Biochemist: The target is centrosomal protein of 72 kDa: ELRSLSIPGTYQEKITHLGHSLMHLTGLKSLDLSRNSLVSLEGIQFLAALESLNLYYNCISSLAEVFRLHTLPALVDVDLRLNPVGKAESDYRLFVVHLLPGLRRLDDRPVRASEREASRLCFAAEDSLDSTEGIPDARSLV

The starting nanobody, numbered sequentially rather than by an antibody scheme, is: EVQLVESGGGLVQAGGSLRLSCVASGIILSTNWNAWYRQPPGNERDWVATIANTRKLYADSVKGRFTVSRDNAKNTLYLQMNSLEPEDTATYYCWDYYNKIWGQGTLVTVSS

How does it sit?

Structural biologist: Its Trp33, Trp47, Thr50 and Leu57 cover a largely hydrophobic helical surface around the target's Phe67 and Phe95. Its Tyr37 and Trp95 meet the target's His70, while Arg55 pairs with the target's Glu89 and Asp91. All structures and binding effects here are computed, not measured, and may be mistaken.

Biochemist: Take S30R+K56T. Neither original residue has a steady target contact.

Structural biologist: This variant is expected to be a stronger binder and becomes the template for further substitutions. The pose shifts, and Arg30 forms a salt bridge with the target's Asp127. Thr56 makes no steady contact, so the charge pair is the likelier cause.

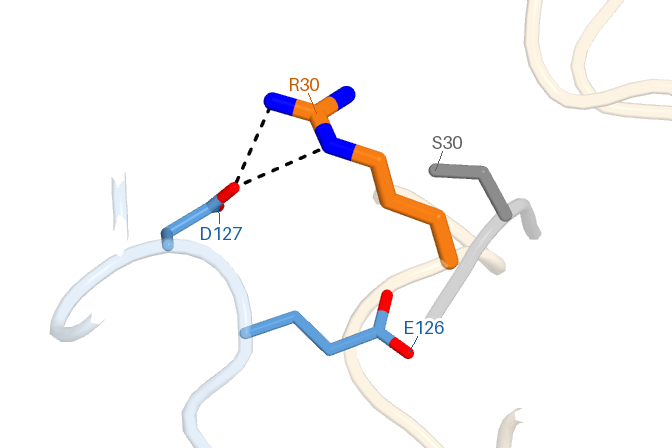
S30R beside the target's Glu126 and Asp127, with the old side chain gray, the new one orange and target residues blue. These views use one predicted model apiece and draw its polar contacts as dashes; only those that persist from model to model count as bonds in the text.

Biochemist: And W33F+Y97D? Trp33 packs against the target's Phe67, Phe95, His98, Leu99 and Phe123; Tyr97 hydrogen-bonds to its Leu99 backbone.

Structural biologist: The pair is predicted to be very damaging, with no reliable pose, so the template stays. A smaller ring may cover less surface, and aspartate may pair poorly with a backbone carbonyl.

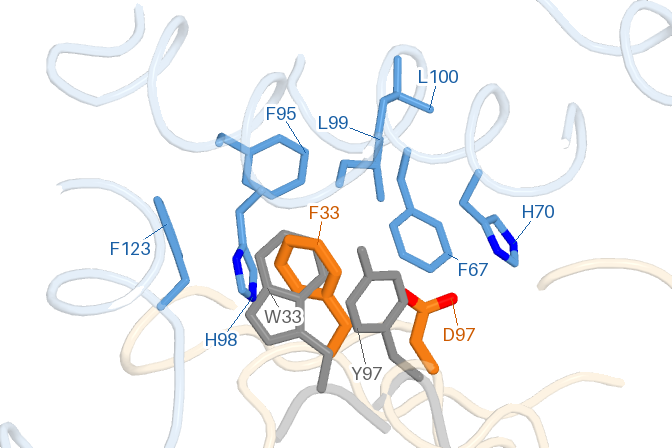
W33F+Y97D, with target residues including Phe67, Phe95 and Leu99.

Biochemist: What about R30L+T31I+R55H+L57I? Arg30 and Thr31 contact the target's Asp127, Arg55 its Leu63, Glu89 and Asp91, and Leu57 its Leu63, Ala64, Phe67 and Phe95.

Structural biologist: They are expected to reduce affinity sharply and are dropped. No convincing complex emerges, plausibly because both arginines are removed from their acidic partners.

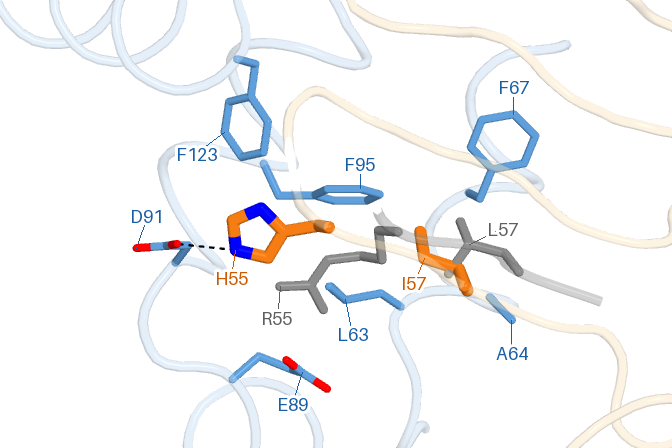
R55H+L57I near the target's Leu63, Phe67, Glu89 and Asp91.

Biochemist: R55W+L57W+Y58L+W95M changes Arg55 and Leu57 again, plus Tyr58, which grazes the target's Ala64, and Trp95, which rests on its His70.

Structural biologist: That is expected to be a far weaker binder, with no dependable pose, and is set aside. Tryptophan cannot replace Arg55's salt bridges, and the added bulk may crowd the helices.

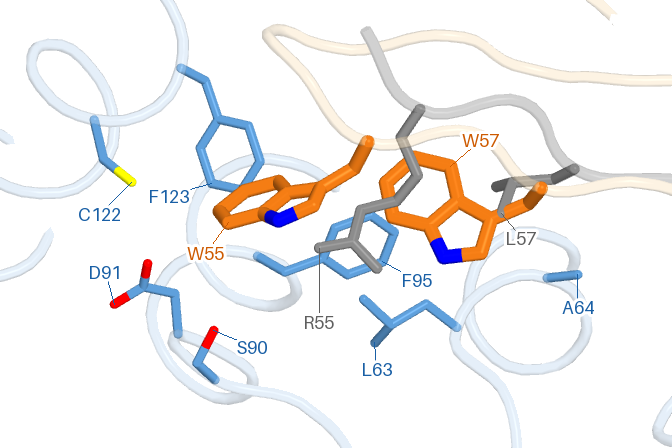
R55W+L57W near the target's Leu63, Asp91 and Phe95.

Biochemist: What does I28T do? Ile28 only brushes the target's Asp127.

Structural biologist: It is predicted to be harmless but no improvement, so the template is unchanged. Thr28 has no steady contact, while the binder's Tyr98 gains packing on the target's Ala125. Ile28 apparently contributes little.

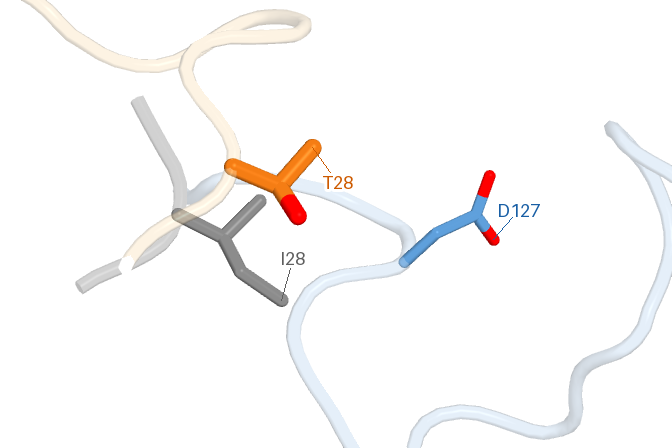
I28T beside the target's Asp127.

Biochemist: And I28W+N53G? Asn53, in CDR2, packs on the target's Phe123 and hydrogen-bonds to its Cys122 and Phe123 backbone.

Structural biologist: Together they are expected to enhance affinity, and both are kept. Trp28 packs on the target's Gly134 and Pro136, while Gly53 just grazes Phe123. The pose shifts and the binder's Trp33 gains a hydrogen bond to the Phe123 backbone. Removing a side chain may let the loop settle closer, though Trp28 could also contribute.

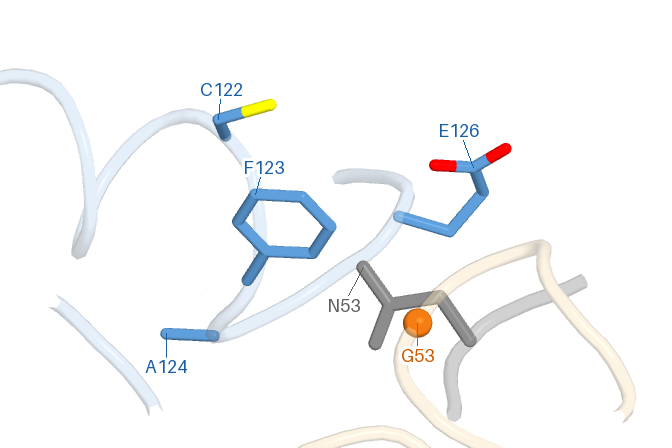
N53G beside the target's Cys122, Phe123, Ala124 and Glu126.

Biochemist: Consider G26P+G53N. Gly26 lightly touches the target's Ile135 and Pro136, and Gly53 its Phe123.

Structural biologist: This is predicted to be very harmful and is discarded; the pose becomes uncertain. Proline may distort the approach to CDR1, while asparagine may undo the closer fit.

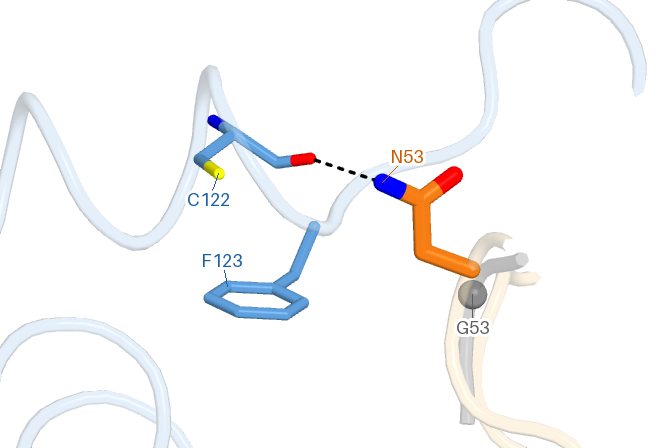
G53N beside the target's Cys122 and Phe123.

Biochemist: What about W33F alone? Trp33 now has both its hydrophobic packing and that backbone hydrogen bond.

Structural biologist: It is expected to reduce affinity, so tryptophan stays. Phe33 still packs on the target's Phe67, Phe95, His98 and Leu99 but loses Phe123, probably because it is smaller and lacks the indole NH.

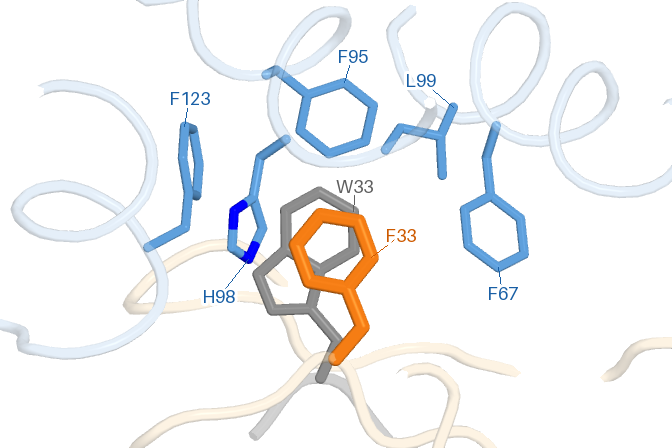
W33F among the target's Phe67, Phe95, His98, Leu99 and Phe123.

Biochemist: And G26R+L57F? Gly26 skims the target's tail, while Leu57 lies against its Leu63, Ala64, Phe67 and Phe95.

Structural biologist: The variant is expected to be a much weaker binder and is not kept. It has no credible pose. The site around position 57 may be too tight for a ring, although losing Gly26 could matter too.

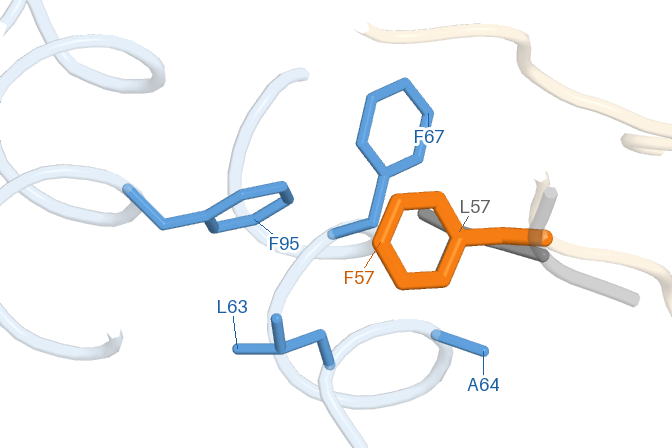
L57F among the target's Leu63, Ala64, Phe67 and Phe95.

Biochemist: Take W28T+R30S+G53S+Y97S. On the target, Trp28 packs on Gly134 and Pro136, Arg30 now only skims Ala125 to Asp127, Gly53 grazes Phe123, and Tyr97 packs on and hydrogen-bonds to Leu99.

Structural biologist: The set is predicted to be severely damaging, leaving no trustworthy pose, and is dropped. Serine may be too short to reach the target from position 97, and at 30 it removes a charge facing an acidic loop.

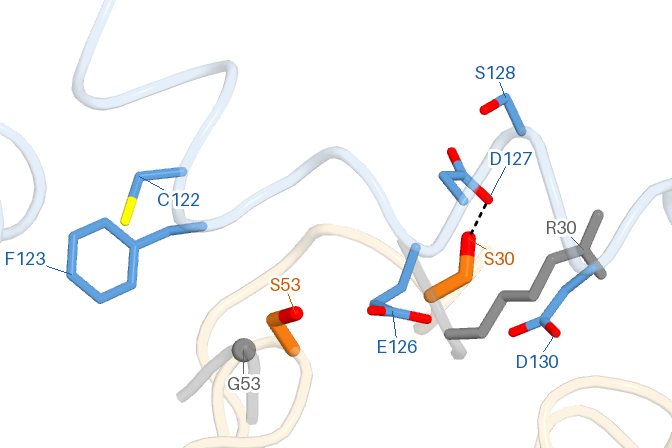
R30S+G53S near the target's Phe123, Glu126 and Asp127.

Biochemist: What of G26V+W95N, replacing the glycine near the target's Pro136 and the tryptophan on its His70?

Structural biologist: These are predicted to be harmful, so the template stands. Neither new residue holds a steady contact, and the pose shifts, bringing the binder's Thr31 onto the target's Ala124. Losing the ring against His70 is a plausible cause.

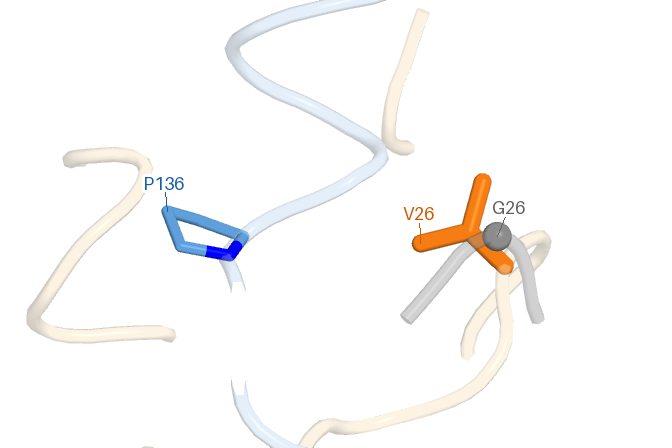
G26V beside the target's Pro136.

Biochemist: And T31G+W33F+L57I+Y97K? Thr31 brushes the target's Ala124 and Ala125, Trp33 and Leu57 cover its Phe67 and Phe95, and Tyr97 holds its Leu99.

Structural biologist: The combination is predicted to be advantageous and becomes the template. Phe33 again loses the target's Phe123 and Ile57 loses Phe95, while Gly31 lightly touches His98 and Phe123 to Ala125. Lys97 keeps both the packing and the hydrogen bond at Leu99.

In the shifted pose, Gly53 hydrogen-bonds backbone to backbone with Phe123, Arg55 reaches Phe95, and the binder's Asp60 no longer sits close to the target's like-charged Glu65. These changes may offset W33F, which is unfavorable alone in the earlier template.

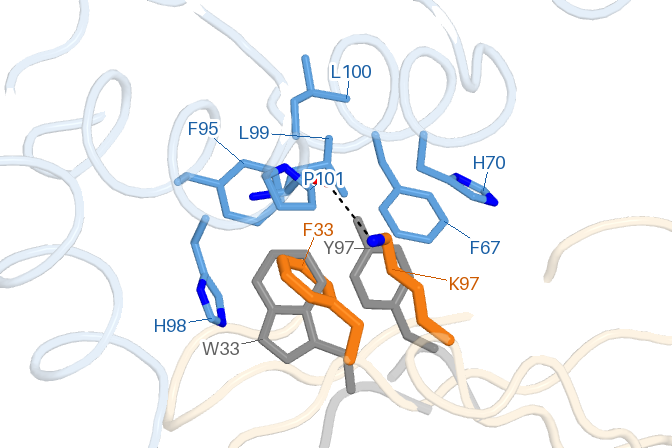
W33F+Y97K, with target residues including Phe67, Phe95, His98 and Leu99.

Biochemist: Y98W+K100D alters CDR3 residues with no steady target contact. What happens?

Structural biologist: It is expected to enhance affinity, and both substitutions carry forward. The pose shifts and Trp98 packs on the target's His98, perhaps because the larger ring reaches farther. Asp100 has no steady contact, though its charge could play a part.

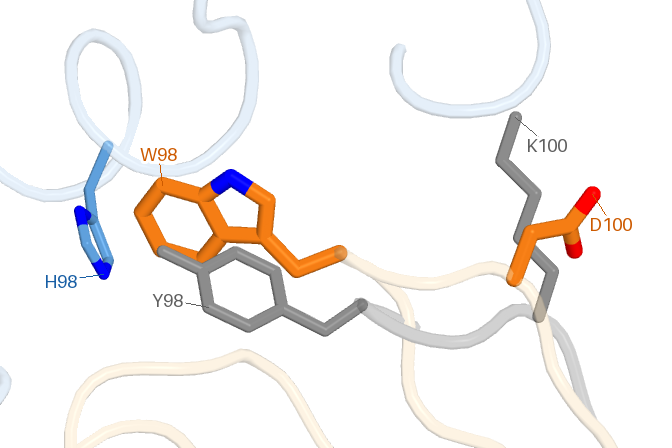
Y98W+K100D with the target's His98.

Biochemist: How about N32L+A52I? Asn32 has no steady target contact, and Ala52 just touches the target's Phe123.

Structural biologist: They are predicted to be very harmful and are discarded, with no reliable pose. Isoleucine may crowd Phe123, or Asn32 may help shape CDR1.

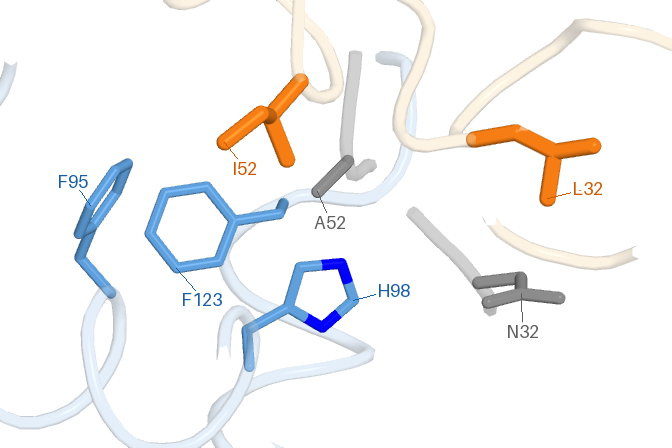
N32L+A52I near the target's Phe95, His98 and Phe123.

Biochemist: And N32L+Y58F, where Tyr58 grazes the target's Ala64?

Structural biologist: This is expected to be a far weaker binder, so the template stays. Leu32 has no steady contact, Phe58 still grazes Ala64, and Arg30 gains a hydrogen bond to the target's Ala124 backbone. The contacts do not explain the loss. N32L is shared with the previous variant, making it a suspect.

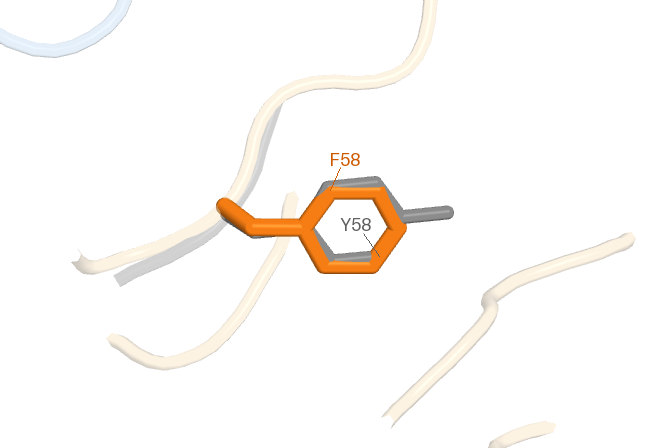
Y58F, with no target residue close enough to be drawn.

Biochemist: Consider F33Y+A52L+G53N+R55F. Phe33 sits on the target's hydrophobic patch, Ala52 and Gly53 meet its Phe123, and Arg55 contacts its Leu63, Phe95, Glu89 and Asp91.

Structural biologist: A steep reduction in affinity is expected, and none is kept. No convincing pose remains, perhaps because Arg55's charge is lost while bulk is added beside Phe123.

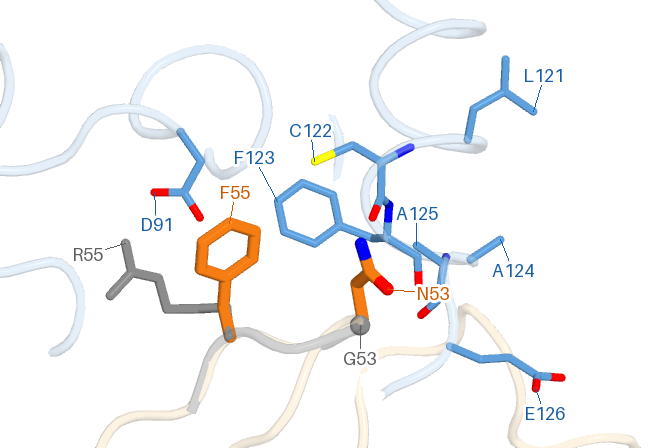
G53N+R55F laid onto the template's pose, near the target's Asp91, Cys122 and Phe123.

Biochemist: What about G31M+G53F? Gly31's backbone now hydrogen-bonds to the target's His98, and Gly53's to its Phe123.

Structural biologist: The pair is predicted to be highly damaging and is dropped. The pose is uncertain; large side chains probably prevent the close approach those backbone bonds require.

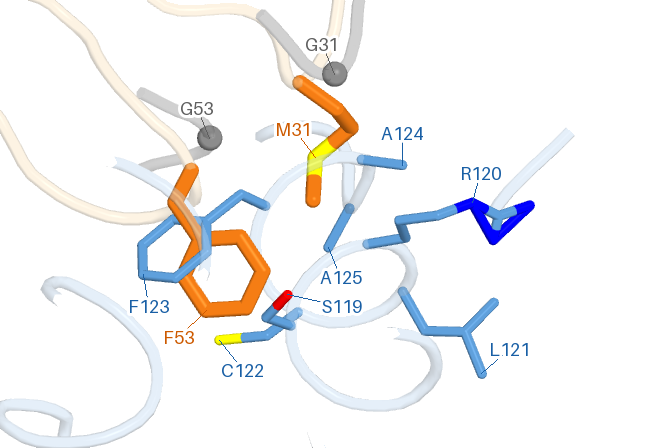
G31M+G53F laid onto the template's pose, near the target's Cys122, Phe123 and Ala124.

Biochemist: And W28T? In this template, Trp28 has no steady target contact.

Structural biologist: It is predicted to be helpful and is kept. Thr28 has no steady contact either, so the contacts offer no explanation.

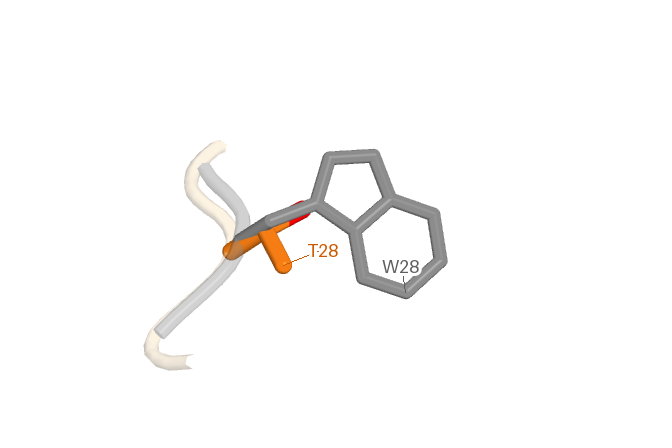
W28T, with no target residue close enough to be drawn.

Biochemist: Which design is best overall?

Structural biologist: That last variant, with a confidently modelled interface, is expected to be a far stronger binder than the start. It carries I28T+S30R+T31G+W33F+N53G+K56T+L57I+Y97K+Y98W+K100D: EVQLVESGGGLVQAGGSLRLSCVASGITLRGNFNAWYRQPPGNERDWVATIAGTRTIYADSVKGRFTVSRDNAKNTLYLQMNSLEPEDTATYYCWDKWNDIWGQGTLVTVSS

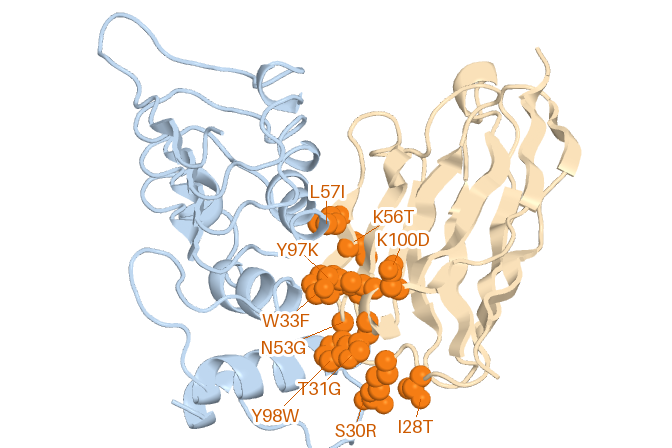
The final complex, with the target pale blue, the binder pale orange and side chains that differ from the start as orange spheres.

Biochemist: So what does this target want from a binder?

Structural biologist: The predictions favor hydrophobic cover for its helices: the binder's aromatic Phe33 on Phe95, His98 and Leu99, with Trp47, Thr50 and aliphatic Ile57 around Phe67. The target's His70 is served by Tyr37 and Trp95, its His98 by Trp98, and its Leu99 backbone by a long hydrogen-bond donor at binder position 97.

They also favor arginines at binder positions 55 and 30, facing the target's Glu89 and Asp91 and, in the final pose, Glu126. Glycines at 31 and 53 allow backbone hydrogen bonds to the target's His98 and Phe123.

The predictions argue against bulk at binder positions 52 and 53, rings at 57, and replacing Asn32, Arg55 or Trp95. Those warnings all come from combined substitutions, so the blame on any single position remains an inference.